# A nanobody against a Streptomyces DUF6907 protein

The starting design is a nanobody that lies across an acidic face of a DUF6907 domain-containing protein from Streptomyces.

Target sequence: MSDRTDVRREDARITNPSAVSSAKLRAALSGIPQQPTTEKADRSGKVTVSVRGQAVIVDCPAWCVLPHSENYMFLEDVSHQGEEIALAAPEFNGVFDVMVTSLRQWPFCNDEDRGAPYLGFDATGEGDVANLQGPAALAFIDQATTHLAKMRAQVQQLIEAQQS

Starting nanobody: QVQLQESGGGLVQAGGSLRLSCAASGSTSFIIITGWYRQAPGKQRELLASIRNSGRTNYADSVKDRFTISRDNAKNTVYLQINSLKPEDTAVYYCNSKYDSSRPGRGAYWGQGTQVTVSS

Modelled complex:
């Protein structure tokens, strides 16, 4: 059985971005009823979320598939996530999702890397997500494409060896 | 601060079932994936099942016909339903949640474990 050897890790602190101004919060409380959890955002590109029990209307990009049904503690905790795609890869004890990607955004976070949409990339499928801007994501994809071509050449060598 | 608490373990006869719970306290909006693991005496800890915040699931071959992972977002709880239990399923069962690593203080959290003992 092949597992990662470091299975215990604990992070002792959690930090949140600065609170959003009350004017922004009041504007967002215009009161559109929340849609059912299985539906996309409405055609206006808006969705109702709950922040500390208060209905807040926020923009929701067309690619977001989150139901937005949870009750957030802060506006900065609101996020958007697109459909995840994954590669099913063989491992010693099964087939597991790897190279899991989705579009992501934290529109109210003061973090410059997450305020606009980015690609979340989870290479191992184990939850260690890299946040990639478009150019970096494409650069990695180009590198991975080259690597796969090399792997194909190795398999061709194996096939040839098996035929001789 | 996030803490995970497992529950639902115990002594059960072969062929029986248990539902293990992994309850998260604190903010859960940043969870990426939660996994259930087990460790039998003298063995390494092994991944059994995982569920991502998207709902995507993975199962080890050894358990995929008998175990089911699920999540209740309202309760911030991930469950592992373990059916058709065999003596070889005897182990300490752990949950682990990984959080968005792009925030300071985020990372992986383990529960303390819950014992499952299956008698023949």
């Amino acid at each position: 059985m092949s597992d990662r050897t470091d299975v215990r890790r604990e992070d002792a602190r959690i930090t949140n971005p600065s609170a959003v101004s009350s004017a922004k919060l009041r504007a967002a409380l215009s009161g559109i009823p929340q849609q059912p959890t299985t539906e996309k955002a409405d055609r206006s590109g808006k969705v109702t979320v709950s922040v500390r029990g208060q209905a807040v209307i926020v923009d929701c990009p067309a690619w977001c598939v989150l139901p937005h049904s949870e009750n957030y503690m802060f506006l900065e905790d609101v996020s958007h996530q697109g459909e995840e795609i994954a590669l099913a890869a063989p491992e010693f004890n099964g087939v597991f999702d790897v190279m899991v990607t989705s579009l992501r955004q934290w529109p109210f976070c003061n973090d410059e890397d997450r305020g606009a949409p980015y690609l979340g990339f989870d290479a191992t499928g184990e939850g260690d997500v890299a946040n990639l801007q478009g150019p970096a994501a494409l650069a990695f994809i180009d590198q991975a494409t080259t690597h796969l071509a090399k792997m194909r050449a190795q398999v061709q060598q194996l096939i040839e060896a098996q035929q001789s | 601060q996030v803490q995970l608490q497992e529950s639902g373990g115990g002594l059960v006869q072969a062929g029986g079932s248990l539902r293990l719970s992994c309850a998260a306290s604190g903010s859960t909006s940043f969870i990426i994936i939660t996994g259930w693991y087990r460790q039998a005496p003298g063995k390494q800890r092994e991944l059994l099942a995982s569920i991502r915040n998207s709902g995507r699931t993975n199962y080890a071959d050894s358990v995929k016909d008998r175990f089911t992972i699920s999540r209740d977002n309202a309760k911030n709880t991930v469950y592992l339903q373990i059916n058709s239990l065999k003596p070889e399923d005897t182990a300490v069962y752990y949950c682990n949640s990984k959080y968005d690593s792009s925030r300071p203080g985020r990372g992986a959290y383990w529960g303390q474990g819950t014992q499952v003992t299956v008698s023949s």

Numbering runs sequentially along each chain, without an antibody scheme. All structures and outcomes here are model predictions, and none has been checked by experiment.

The binder's CDR2 meets target strands carrying E84, F96, D97 and D122. Its CDR1 reaches target Y72, D77 and W106, while CDR3 follows the target loop from E126 to V129. Each variant is compared with the parent sequence, the best design up to that point.

## The CDR1 edge and the CDR2 centre

The predicted verdict on S29L/R52W/N96Y is greatly reduced binding. The model cannot place this variant reliably. In the parent, binder R52 forms salt bridges with target E84 and D122 and hydrogen-bonds to the G125 backbone. Tryptophan cannot replace that charge, making it the likeliest culprit, though the edits are not separated.

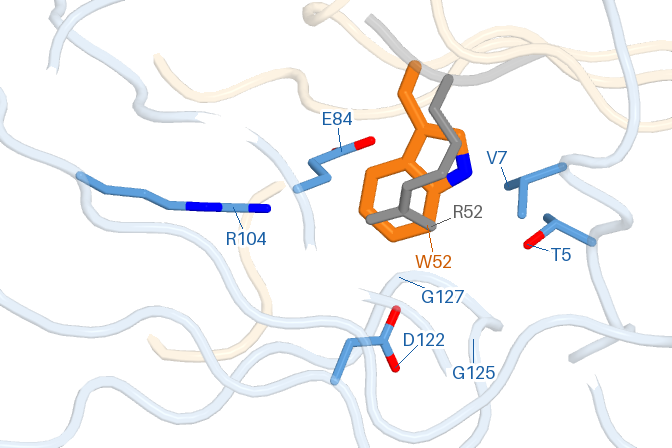
R52W near target E84, D122 and G125, with the old side chain gray, the new one orange and target residues blue. These views use one predicted model apiece and draw its polar contacts as dashes; the text follows the consensus of the predictions, so the two can differ.

Set against the parent sequence, S29F/Y59S is indistinguishable in modelled binding. The new phenylalanine adds target N71 to the existing Y72 contact, while binder position 59 only grazes target F96 either way. The pose shifts and trades other contacts, perhaps cancelling any gain.

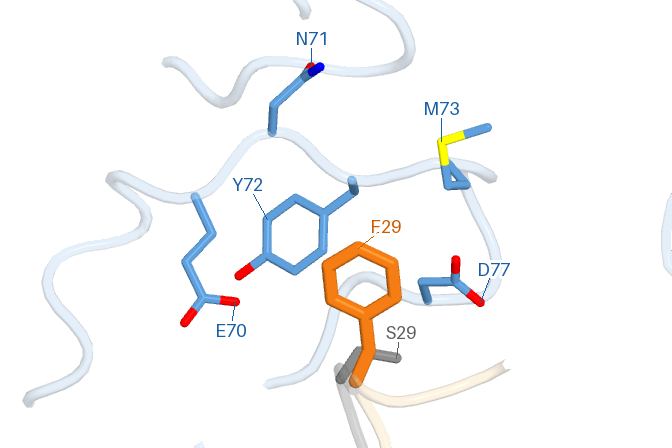
S29F beside target N71 and Y72.

The binder bearing S29E/N53D/Y109M is predicted to engage the target less tightly than its parent. Binder E29 lands near target D77. Binder D53 gives up a hydrogen bond to target Q81 and pairs with R104, but also sits near E84. Repulsion between acids plausibly outweighs the new salt bridge; binder position 109 makes no lasting contact.

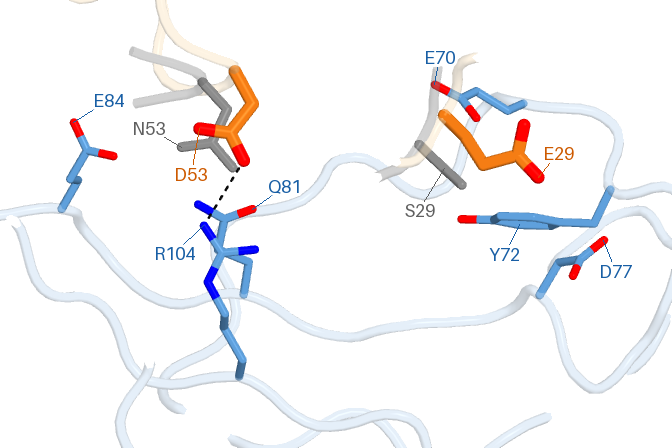
S29E and N53D among target D77, Q81, E84 and R104.

For this binder, F30I/R103S is computed to be binding-neutral. Isoleucine keeps the phenylalanine's contacts with target D77 and W106, and binder S103 also settles against W106. In the shifted pose, binder R56 gains a salt bridge to target E84 while I32 loses its packing, apparently an even exchange.

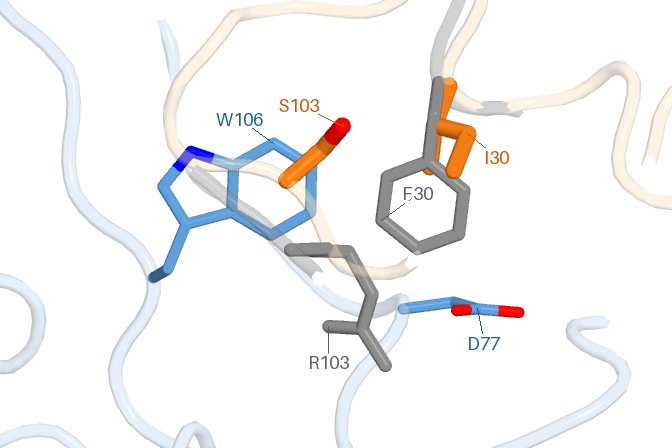
F30I and R103S near target D77 and W106, with the old binder laid onto the new pose.

## The acidic strands and the D128 loop

N58P/K98L leaves the predicted hold on the target far looser. No dependable pose emerges. In the parent, binder N58 rests on target F96 and D97, and K98 pairs with target D128 and hydrogen-bonds to the E126 backbone. Proline may distort CDR2 and leucine can make neither polar bond, so either could be responsible.

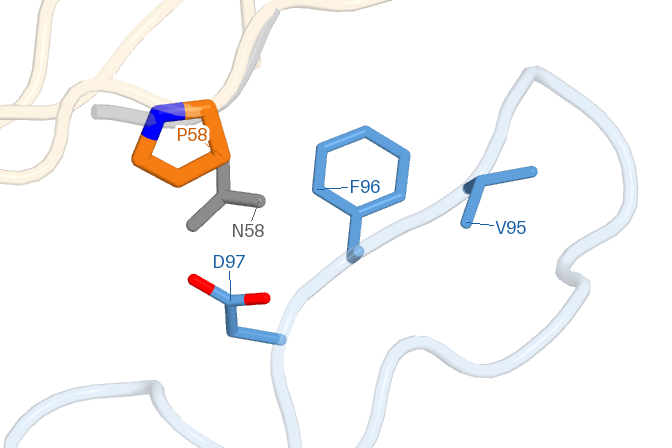
N58P by target F96 and D97, with the variant laid onto the earlier design's pose.

The modelled verdict on R56I is sharply reduced binding. This edit alone leaves the docking uncertain. Binder R56 lies against target E84 and forms a salt bridge with D97, so the site seems to want a long, positive side chain, which isoleucine cannot supply.

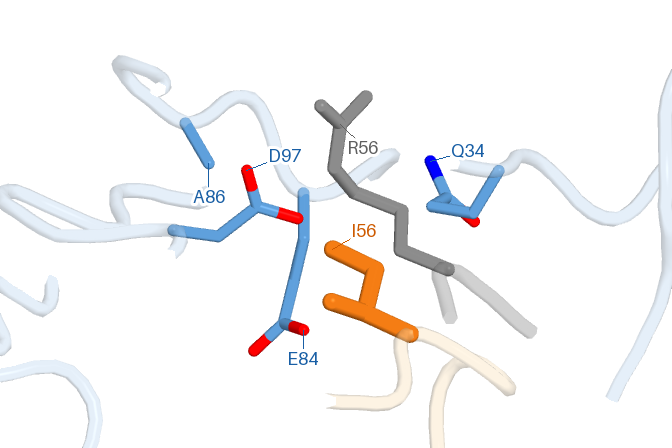
R56I near target E84 and D97.

F30L/I32L/R56S proves far inferior to the parent in predicted binding. Again there is no trustworthy pose. Losing binder R56 could suffice, given the previous variant, so little can be concluded about either leucine, including the one replacing I32 against target G127 and V129.

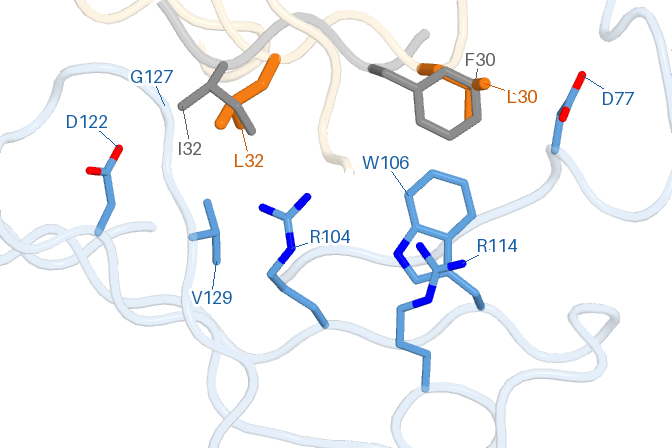
F30L and I32L near target D77, W106, G127 and V129.

## CDR3 and its neighbouring loops

The binder bearing S101R is expected to engage the target about as tightly as its parent. Serine hydrogen-bonds to the backbone of target V129, whereas arginine merely brushes that residue. The bond appears dispensable, and the added charge finds no acidic partner.

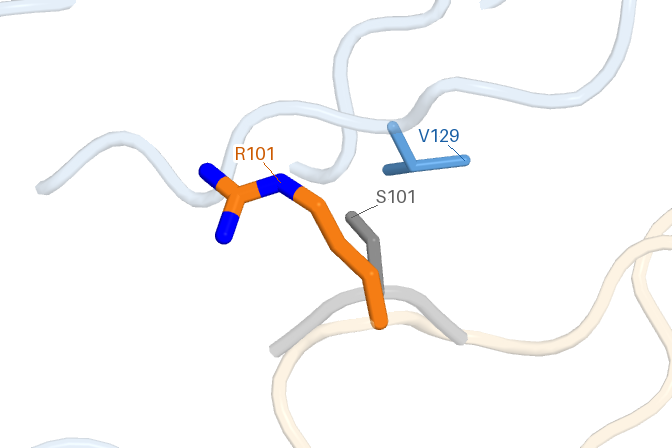
S101R beside target V129.

In the model, S29F/Y59S/Y99V helps binding. Binder F29 now lies against target E70, N71 and Y72. Since S29F/Y59S alone was neutral, Y99V makes the difference in this background. The contacts do not show why: the tyrosine only skims target G127, and valine has no steady partner. Perhaps the smaller residue lets the loops settle differently. All three edits enter the parent sequence.

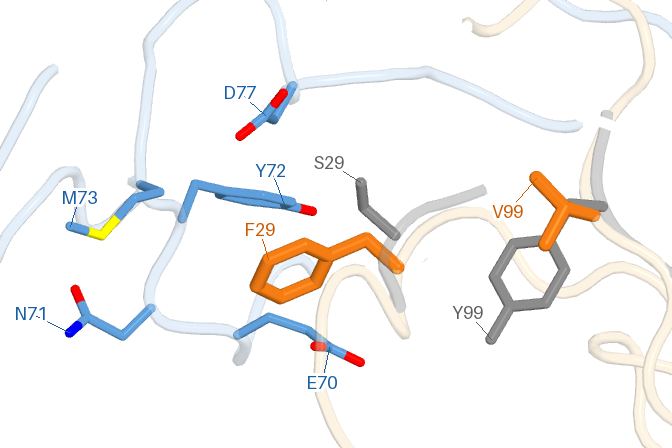
S29F and Y99V, with target E70, N71 and Y72.

I32T/R52H leaves the computed hold much looser than the new parent's. The binder has no well-defined placement. Histidine is shorter than arginine and mostly neutral, so it probably cannot bridge target E84 and D122, while threonine offers less hydrophobic surface to V129. Both replacements of binder R52 fare badly, although neither comes alone.

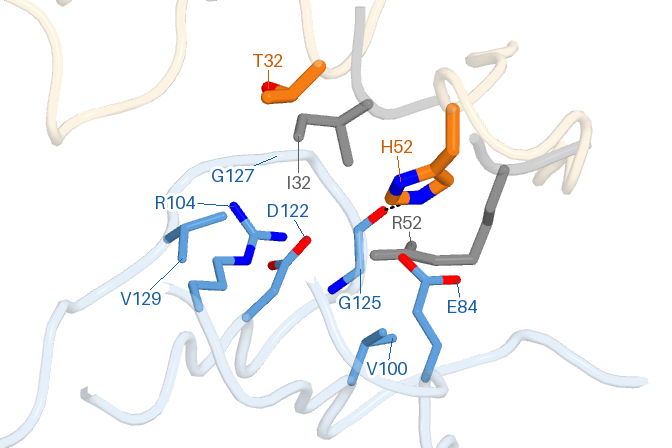
I32T and R52H among target E84, D122, G127 and V129.

The predicted verdict on D100R/S102N/P104I is much weaker binding. The model again settles on no credible pose. Binder D100 pairs with target R104 in the parent, so reversing its charge could turn attraction into repulsion. Binder S102 and P104 contribute little contact, but replacing the proline may also reshape CDR3.

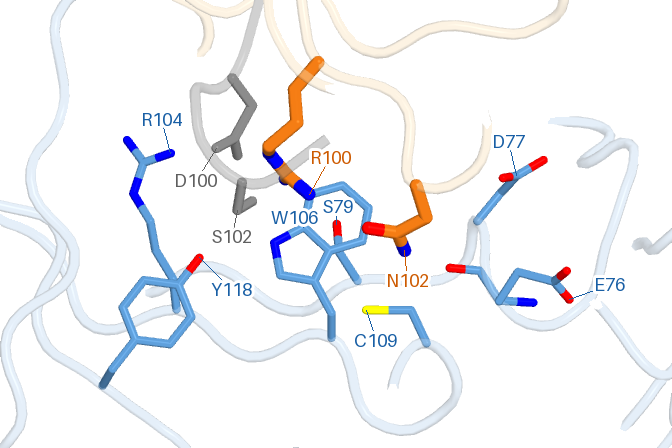
D100R and S102N near target R104 and W106, with the variant laid onto the earlier design's pose.

## The surface around target W106

Compared with the parent, S59F/S102I is superior in modelled binding. Where serine hardly reached the target, binder I102 nestles against E76, W106 and C109. Binder F59 stays at the fringe of target F96, so the isoleucine is the likelier contributor, though it is not tested alone. As the pose moves, binder D100 switches from target R104 to R114, and binder R103 meets target F74. Both edits are carried forward.

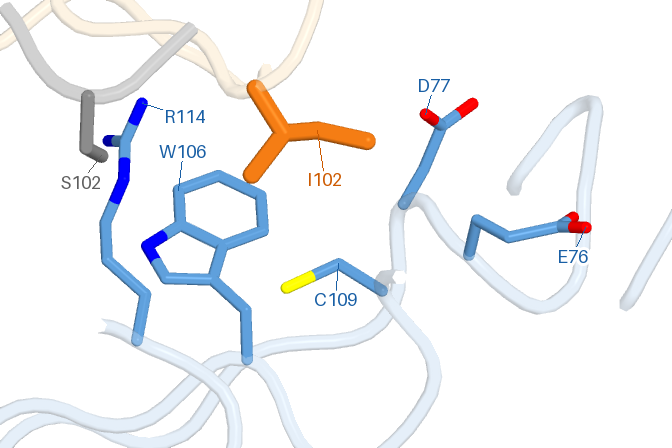
S102I against target E76, W106 and C109, with the old binder laid onto the new pose.

The binder bearing G55F/N58W/I102L is predicted to grip less tightly than this parent. Leucine keeps the isoleucine's partners, and binder F55 finds none. Binder W58 still touches target F96 but loses the packing and backbone hydrogen bond at D97. That loss, or a shift that pulls binder F29 off target E70 and Y72, may account for the decline.

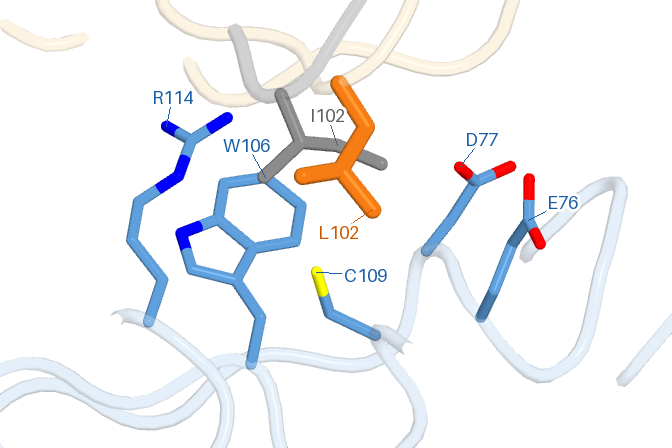
I102L beside target E76, W106 and C109.

In the prediction, F30I/D100P/I102S severely hinders binding. Binder P100 touches target W106 but forfeits the R114 salt bridge, S102 retains only W106, and I30 is left with glancing contacts. Since F30I was tolerated earlier alongside R103S, the CDR3 edits are the stronger suspects.

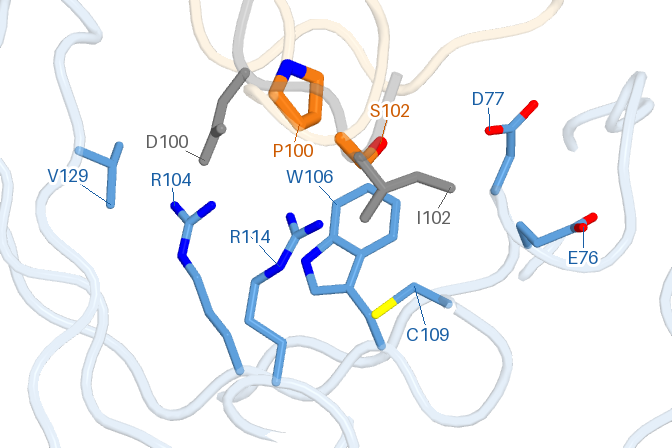
D100P and I102S near target E76, W106, C109 and R114.

I33N/I102E leaves the modelled hold looser. Binder N33 gains a hydrogen bond to the backbone of target E126. Binder E102 leaves the W106 patch to pair with target R114, while D100 returns to target R104. The new polar bonds apparently do not repay the lost hydrophobic packing.

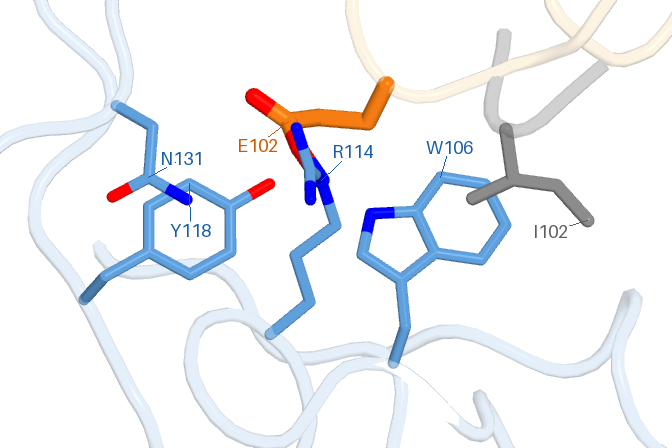
I102E near target W106, R114 and N131, with the old binder laid onto the new pose.

The computed verdict on F30L is improved binding. Leucine keeps target W106 and drops D77. In the adjusted pose, binder T28 meets target M73, R56 meets A86 and D100 meets W106, while F29 leaves target E70 and Y72. The smaller side chain may let the binder seat better, which also suggests it was not the problem in F30L/I32L/R56S. The edit is kept.

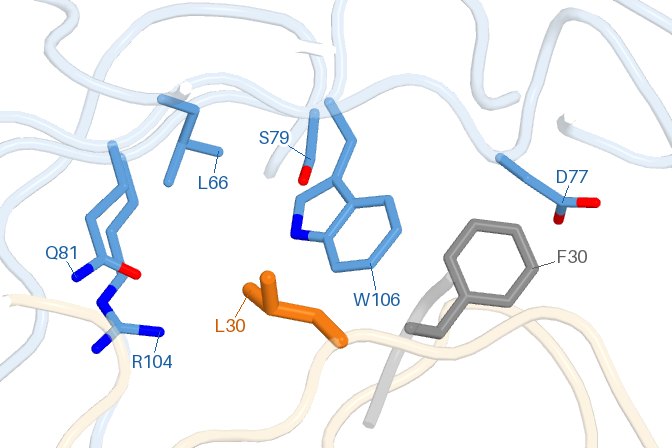
F30L near target D77 and W106.

## The assembled interface

This last variant is the best overall, carrying S29F/F30L/Y59F/Y99V/S102I relative to the start. Its predicted binding is far better, and its modelled interface is confident.

Final nanobody: QVQLQESGGGLVQAGGSLRLSCAASGSTFLIIITGWYRQAPGKQRELLASIRNSGRTNFADSVKDRFTISRDNAKNTVYLQINSLKPEDTAVYYCNSKVDSIRPGRGAYWGQGTQVTVSS

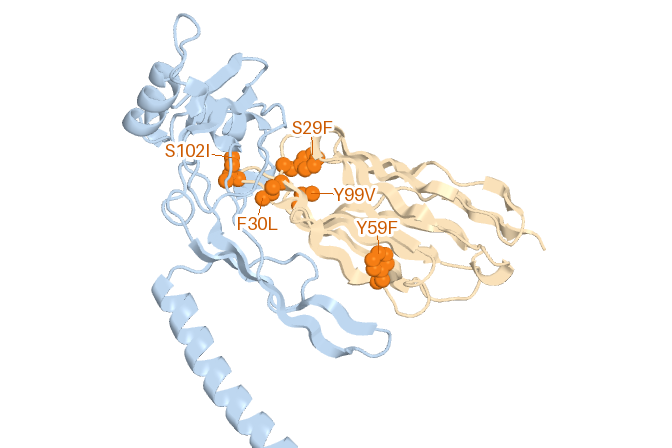
The final complex, with the target pale blue, the binder pale orange and side chains that differ from the start as orange spheres.

The predictions favor a binder that meets this target's acids with long, positive side chains: R52 for target E84 and D122, R56 for D97, and K98 for D128. Only R56 is tested alone, but every variant removing one of them loses its pose. They also favor keeping binder N58 beside target F96 and D97, I32 against target V129, and an acidic D100 within reach of target R114 or R104.

Around target W106, the preference is for medium-sized aliphatic residues, leucine at binder position 30 and isoleucine at 102. Valine is favored over tyrosine at binder position 99, while 59 and 101 appear permissive. The changes to avoid, judged mostly from combined edits, are removing the basic anchors, adding acids near target D77 or E84, putting proline at binder position 58 or 100, and returning position 102 to a polar side chain.